# Fitting a nanobody to a TerB family protein

A largely helical surface that mixes oily side chains with charged ones poses a chemical problem: a binder must cover the hydrophobic patches without burying polar groups unpartnered. The target here was a TerB family tellurite resistance protein from a Gammaproteobacteria bacterium, and the binder was a nanobody. Nothing was measured in a lab, and every structure and outcome below was computed.

Target: MFNNIKTLFSKSDPSHTLEFEDEEIVPIAAAMVLLEVAWADHILQPEEIDLIESALIQLYGFDQIQAERVLKQAESEHKQSTGLHKFTRTLNEQLDIEEKVTLLTHLWRMNNLESASFHYEEHMIRKIADLLHLRHSEFIRAKLAAKQYQQP

Starting nanobody: QVQLVESGGGLVQPGGSLRLSCAASGSIFSLYTQGWYRQAPGKQRELVAHIYPGGGTKYADSVKGRFTISRDNAKNTVYLQMNSLKPEDTAVYYCNEERWPGYTYGARNAKVETSWGQGTQVTVSS

Numbering runs sequentially along each chain, with no antibody scheme. Every replacement was made in the binder and compared with the working design, the best up to that point.

## 1. Ile28→Leu

Ile28, in the binder's CDR1 loop, rested against the target's Tyr149. With leucine there, engagement was predicted to be enhanced, and this became the working design.

Leu28 kept Tyr149 and also reached the target's Gln148, while the binder's Ser27 gained a hydrogen bond to Gln148 and its Leu31 met the target's Thr102. Leucine branches farther from the backbone than isoleucine, which probably suited this helix better.

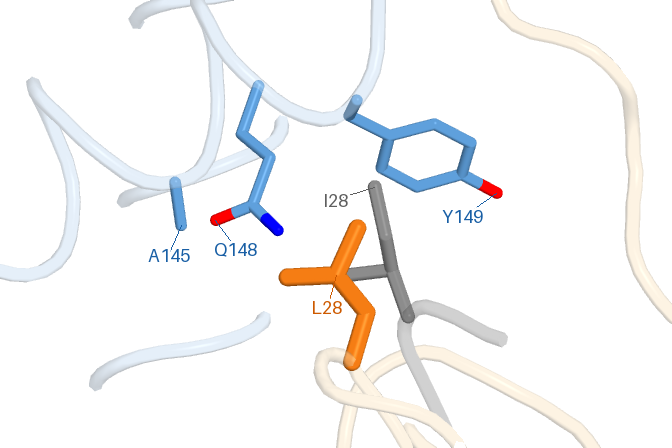
Ile28→Leu beside the target's Ala145, Gln148 and Tyr149, with the old side chain gray, the new one orange and target residues blue. Here and below, any dashes link polar atoms that lie close in one sampled model; the text counts only contacts that most of the models share.

## 2. Gly56→Leu

Gly56, in CDR2, had no lasting contact with the target. Per the model, binding moved upward with leucine, which was carried forward.

Leu56 lay against the target's Pro27 and Tyr60, and the binder's Lys58 gained a hydrogen bond to the backbone of target Gly61. The new side chain likely covered hydrophobic surface that glycine had left bare.

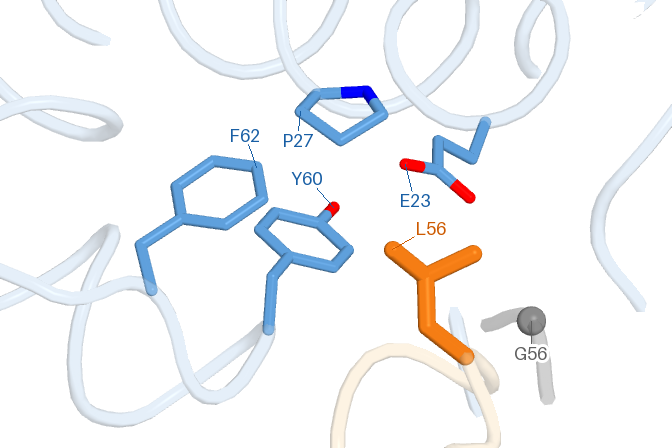
Gly56→Leu with the target's Glu23, Pro27, Tyr60 and Phe62.

## 3. Gly55→Arg and Leu56→Val

In CDR2, Gly55 grazed the target's Leu59 and Glu99, while Leu56 covered Pro27 and Tyr60. In predicted binding, the advantage went to the working design.

Arg55 formed a salt bridge with Glu99, but the shorter Val56 lost Pro27. An exposed ion pair may not repay lost hydrophobic packing, though neither replacement was tried alone.

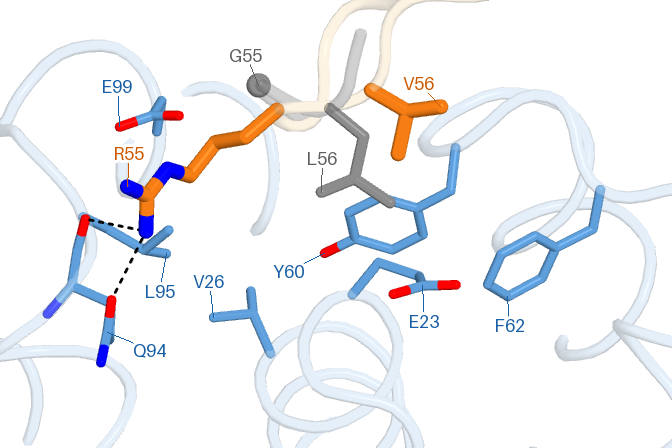
Gly55→Arg and Leu56→Val near the target's Val26, Tyr60, Leu95 and Glu99.

## 4. Leu28→Val and Gly54→Trp

Leu28 by now touched the target's Ala145, Gln148 and Tyr149, and CDR2's Gly54 made a backbone-to-backbone hydrogen bond with target Leu59. The pair seemed to leave computed affinity far lower and was dropped.

No reliable binding geometry emerged. Tryptophan may have been too bulky for so close a backbone approach, but the shortening at position 28 could also have contributed.

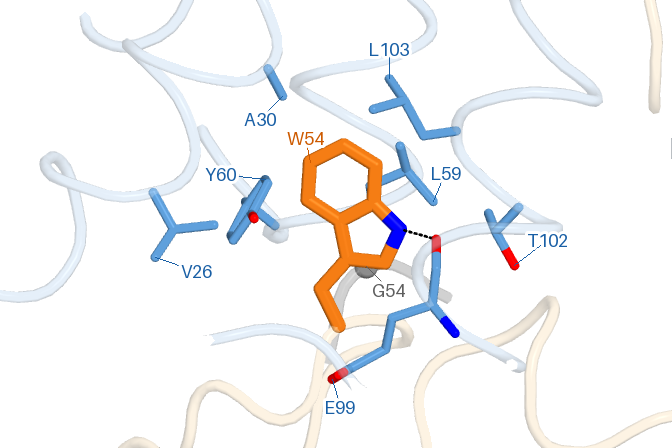
Gly54→Trp among the target's Leu59, Tyr60, Glu99 and Thr102.

## 5. Tyr103→Trp and Tyr105→Phe

CDR3's Tyr103 filled a pocket lined by the target's Leu51, Ser54, Ala55, Gln58, His106, Arg109, Met110 and Leu113, hydrogen-bonding to His106. The binder's Tyr105 leaned on target Asp50. In terms of modelled binding, the pair was a large step backward.

Trp103 touched only the target's Pro152, while Phe105 moved to Leu51 and Leu113. The binder's Arg99 and Trp100 lost their hydrogen bonds to target Tyr149. Perhaps tryptophan did not fit the pocket, and phenylalanine, lacking a hydroxyl, made an incomplete substitute.

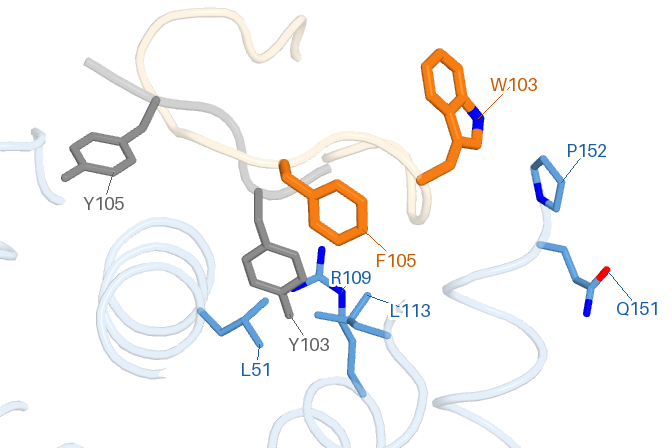
Tyr103→Trp and Tyr105→Phe, the old binder laid onto the new pose, with the target's Leu51, Arg109, Leu113 and Pro152.

## 6. Pro53→Arg and Gly54→Tyr

Both CDR2 residues met the target's Leu59, Pro53 by packing and Gly54 through its backbone. With these replacements, engagement was expected to be severely impaired, so the working design stood.

The model could not place this binder with confidence. Losing proline's rigidity and glycine's compactness together plausibly disrupted the turn.

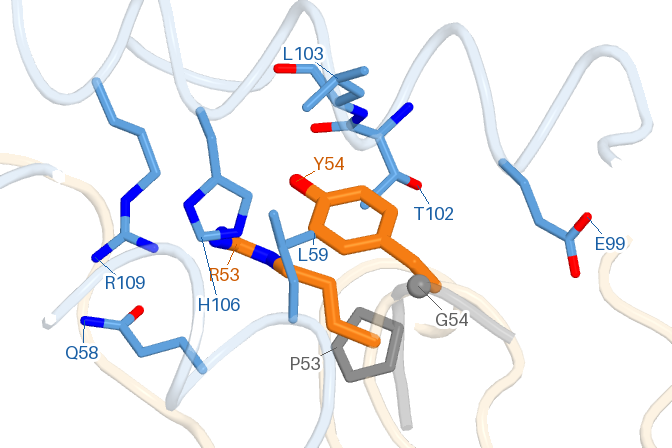
Pro53→Arg and Gly54→Tyr laid onto the earlier design's pose, near the target's Gln58, Leu59, Glu99 and Thr102.

## 7. Ser30→Ile and Tyr103→Phe

CDR1's Ser30 brushed the target's Glu98 and Thr102, while Tyr103 occupied the pocket at target His106. Per the model, binding fell sharply, and neither replacement was kept.

Ile30 still made only glancing contact. Phe103 stayed in the pocket but lost Ala55, Gln58 and His106, and the binder's Leu28 slipped off target Ala145 and Tyr149. The missing hydroxyl is a likely cause, although Ile30 may have disturbed CDR1.

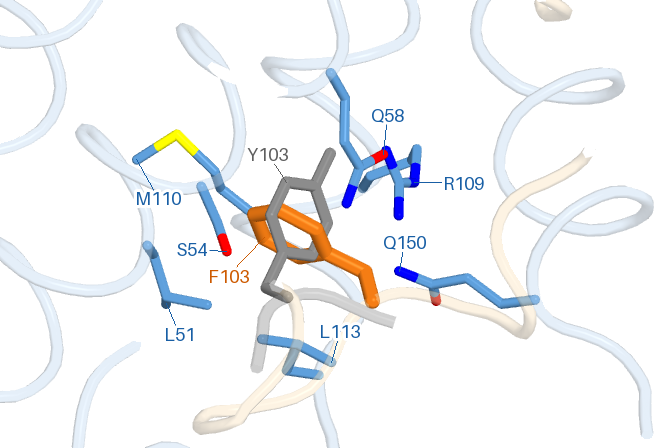
Tyr103→Phe with the target's Leu51, Ser54, Gln58, Arg109, Met110 and Leu113.

## 8. Tyr52→Phe

CDR2's Tyr52 lay against the target's Tyr60 and Gly61. Phenylalanine against the working design was roughly a tie in predicted binding, and tyrosine stayed.

Phe52 kept both contacts, suggesting that the ring mattered here and the hydroxyl added little.

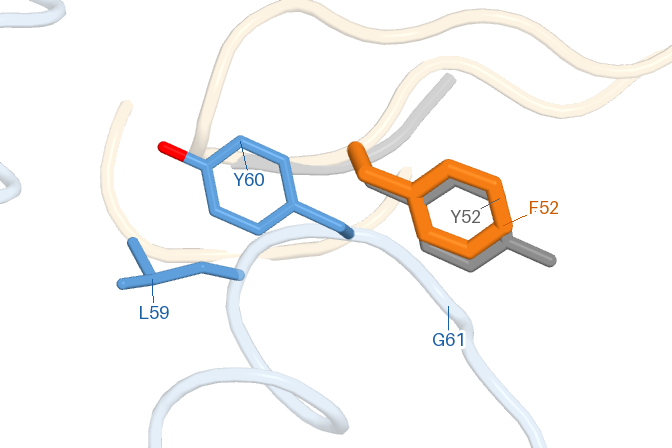
Tyr52→Phe beside the target's Leu59, Tyr60 and Gly61.

## 9. Tyr52→Trp

The same tyrosine, on the target's Tyr60 and Gly61, was exchanged for a larger aromatic. This appeared to leave modelled affinity much lower, and it was discarded.

Trp52 retained both partners, but the binder's Lys58 lost its bond to target Gly61, and its Arg99 left target Tyr149. The double ring may have nudged the whole binder out of position.

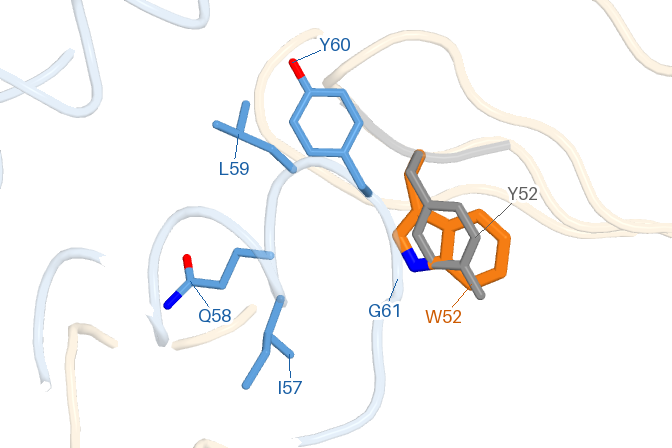
Tyr52→Trp beside the target's Gln58, Leu59, Tyr60 and Gly61.

## 10. Tyr32→His and Gly106→Ser

CDR1's Tyr32 touched the target's Tyr149, and CDR3's Gly106 skimmed target Gln64. In predicted binding, the pair was an improvement and became the working design.

His32 kept Tyr149, and Ser106 hydrogen-bonded to the target's Asp50. The binder's Tyr105 now packed against Ala55 and bonded to Gln58 and His106, all target partners of Tyr103 earlier. CDR3 had apparently shifted to seat a different tyrosine in the pocket. That may have outweighed the hydrogen bonds lost by the binder's Ser27, Lys58 and Arg99, though neither replacement can be credited alone.

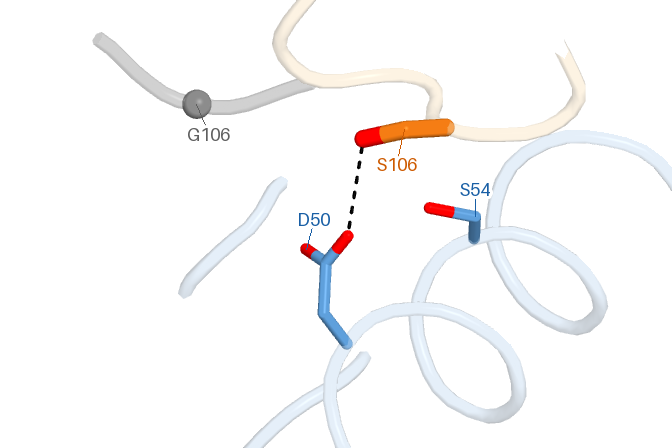
Gly106→Ser, the old binder laid onto the new pose, with the target's Asp50 and Ser54.

## 11. Leu28→Gly

Leu28 spanned the target's Ala145, Gln148 and Tyr149. With glycine, engagement was predicted to be greatly impaired, so leucine remained.

Gly28 held no steady contact. New interactions, including a salt bridge from the binder's Arg71 to target Glu99, came as Tyr105 lost packing with target His106 and Ser106 lost target Asp50. Leucine probably anchored the overall orientation.

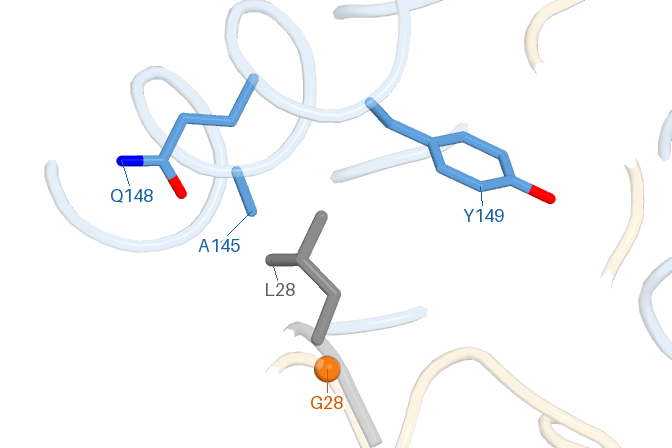
Leu28→Gly with the target's Ala145, Gln148 and Tyr149.

## 12. Pro101→Ile

CDR3's Pro101 only grazed the target's Arg109 and Tyr149. Per the model, binding moved downward with isoleucine, which was not kept.

Ile101 found no stable partner. The binder's Ser27 regained target Gln148, but Ser106 lost its bond to target Asp50 and Arg108 its salt bridge to target Glu53. Proline restricts the backbone, so it may have been shaping the loop.

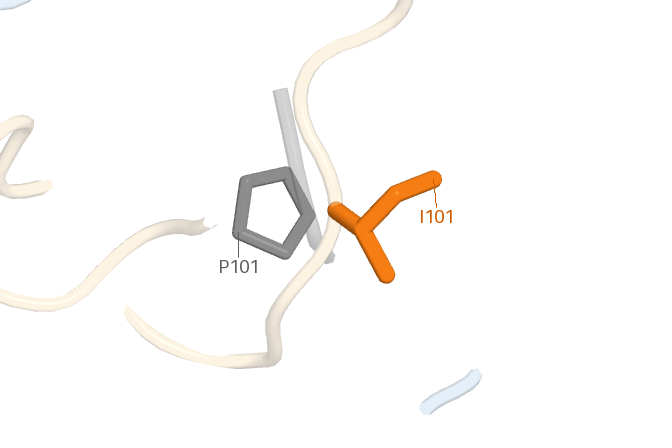
Pro101→Ile, with no target residue close enough to be drawn.

## 13. Leu31→Pro

CDR1's Leu31 sat against the target's Thr102, Thr105 and Tyr149. In computed binding, the working design held a wide advantage over this variant.

Pro31 fell out of contact, and neighboring Leu28 lost its hold too, despite new polar contacts from the binder's Arg71 and Tyr103. Proline likely both removed a hydrophobic anchor and bent CDR1.

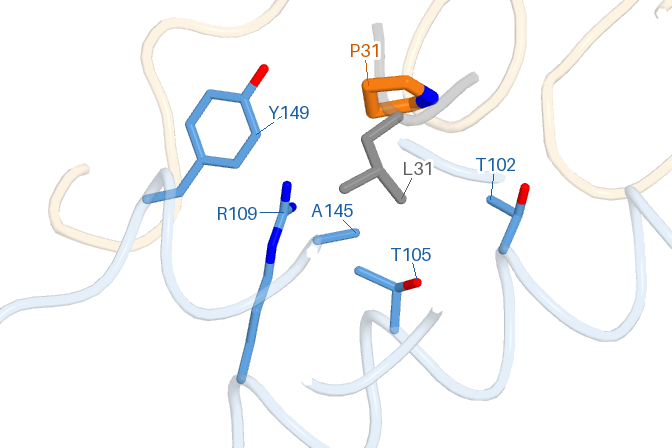
Leu31→Pro near the target's Thr102, Thr105 and Tyr149.

## 14. Gly54→Leu

Gly54, backbone-bonded to the target's Leu59, was this time replaced alone. Leucine seemed to leave predicted affinity far lower and was rejected.

Leu54 touched the target's Leu59, Tyr60, Glu99 and Thr102, but the backbone bond disappeared, and the binder's Tyr105 lost target Ser54, Ala55 and Gln58. Bulk here probably pried the binder away, consistent with the tryptophan and tyrosine designs.

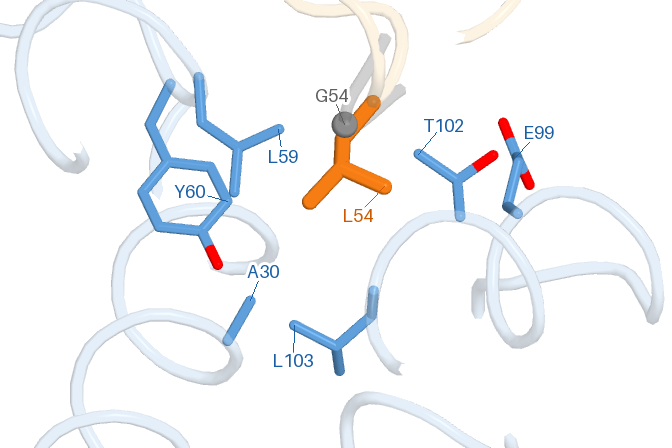
Gly54→Leu among the target's Leu59, Tyr60, Glu99 and Thr102.

## 15. Arg99→Ser

The binder's Arg99, early in CDR3, now made only marginal contact with target Tyr149. In modelled binding, serine was a major step backward, and arginine stayed.

Ser99 touched Tyr149 just as lightly, so local contacts do not explain the drop. The binder's Tyr103 returned to target Arg109 and Met110 while Tyr105 lost part of the pocket, hinting that arginine supported the shifted loop.

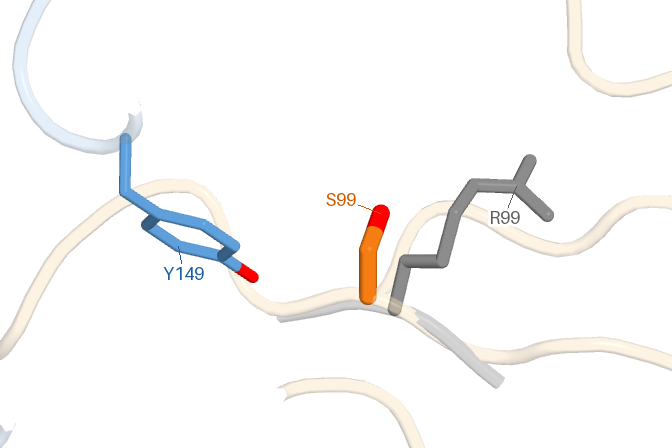
Arg99→Ser beside the target's Tyr149.

## 16. Pro101→Ser

Pro101, at the fringe of the target's Arg109 and Tyr149, was exchanged for a small polar residue. Engagement was expected to be impaired, so proline was retained.

Ser101 made no lasting contact, Ser106 again lost target Asp50, and Tyr105 lost its links to target Gln58 and Leu113. That both isoleucine and serine fell short points to proline's backbone constraint.

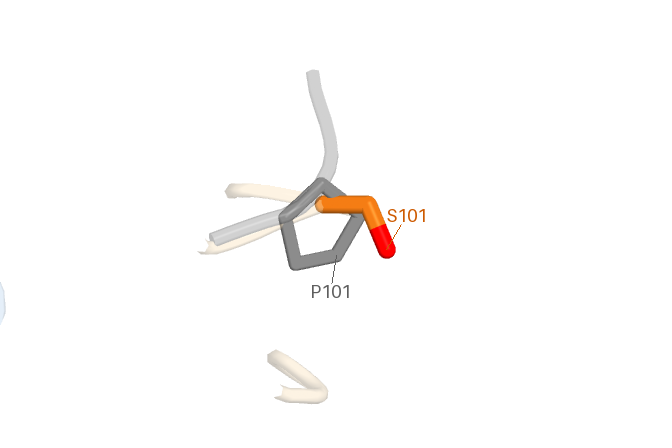
Pro101→Ser, with no target residue near enough to be shown.

## 17. Ser106→Met

CDR3's Ser106 hydrogen-bonded to the target's Asp50. Per the model, binding dropped steeply with methionine, leaving the working design unchanged.

Met106 merely brushed the target's Asp50 and Ser54, and the flanking Tyr105 and Ala107 lost backbone bonds to target Gln58 and Ser54, respectively. A long nonpolar chain cannot replace a hydroxyl beside a carboxylate, and it probably displaced the loop.

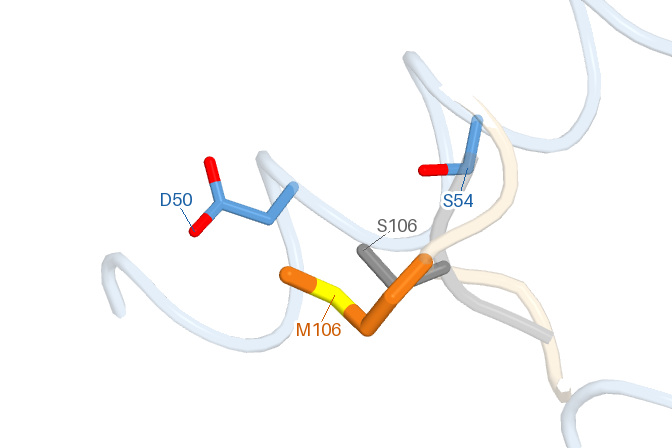
Ser106→Met with the target's Asp50 and Ser54.

## 18. Ser30→Asp and Tyr52→Ser

Ser30 lightly touched the target's Glu98 and Thr102, and Tyr52 covered target Tyr60 and Gly61. Predicted binding strongly favored the working design over this pair.

The model found no dependable arrangement. Aspartate may have been repelled by Glu98, and serine removed the ring at position 52, but their effects could not be separated.

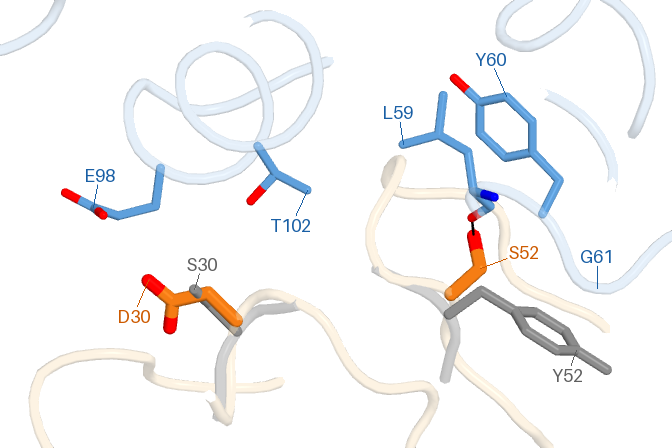
Ser30→Asp and Tyr52→Ser near the target's Tyr60, Gly61, Glu98 and Thr102.

## What this target wants

The best design was design 10, carrying Ile28→Leu, Tyr32→His, Gly56→Leu and Gly106→Ser. Its interface was modelled with confidence, and it was predicted to bind far better than the starting nanobody.

Final nanobody: QVQLVESGGGLVQPGGSLRLSCAASGSLFSLHTQGWYRQAPGKQRELVAHIYPGGLTKYADSVKGRFTISRDNAKNTVYLQMNSLKPEDTAVYYCNEERWPGYTYSARNAKVETSWGQGTQVTVSS

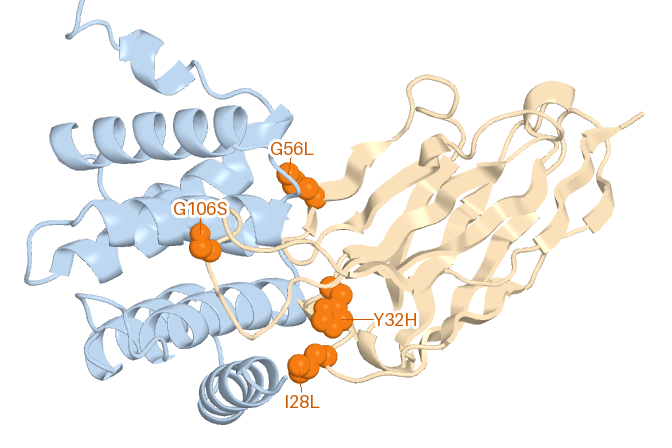
The final complex, with the target pale blue, the binder pale orange and side chains that differ from the start as orange spheres.

In CDR1, the predictions favored leucines at binder positions 28 and 31, flanking the target's Tyr149 with His32 alongside. In CDR2, they favored a single aromatic ring at 52 and leucine at 56 against target Tyr60, with Pro53 and Gly54 close against target Leu59.

In CDR3, they favored a tyrosine, finally Tyr105, filling the largely hydrophobic pocket and hydrogen-bonding to target His106. Beside it, the binder's Trp100 covered target Ile57 and Gln58, the small polar Ser106 met target Asp50, and Arg108 paired with target Asp50 and Glu53. Arg99 and Pro101 seemed worth keeping for loop shape despite their scant contact.

The predictions disfavored bulk at binder positions 54 and 106, tryptophan at 52, and glycine or proline in place of the CDR1 leucines. New contacts rarely compensated when these anchors were disturbed.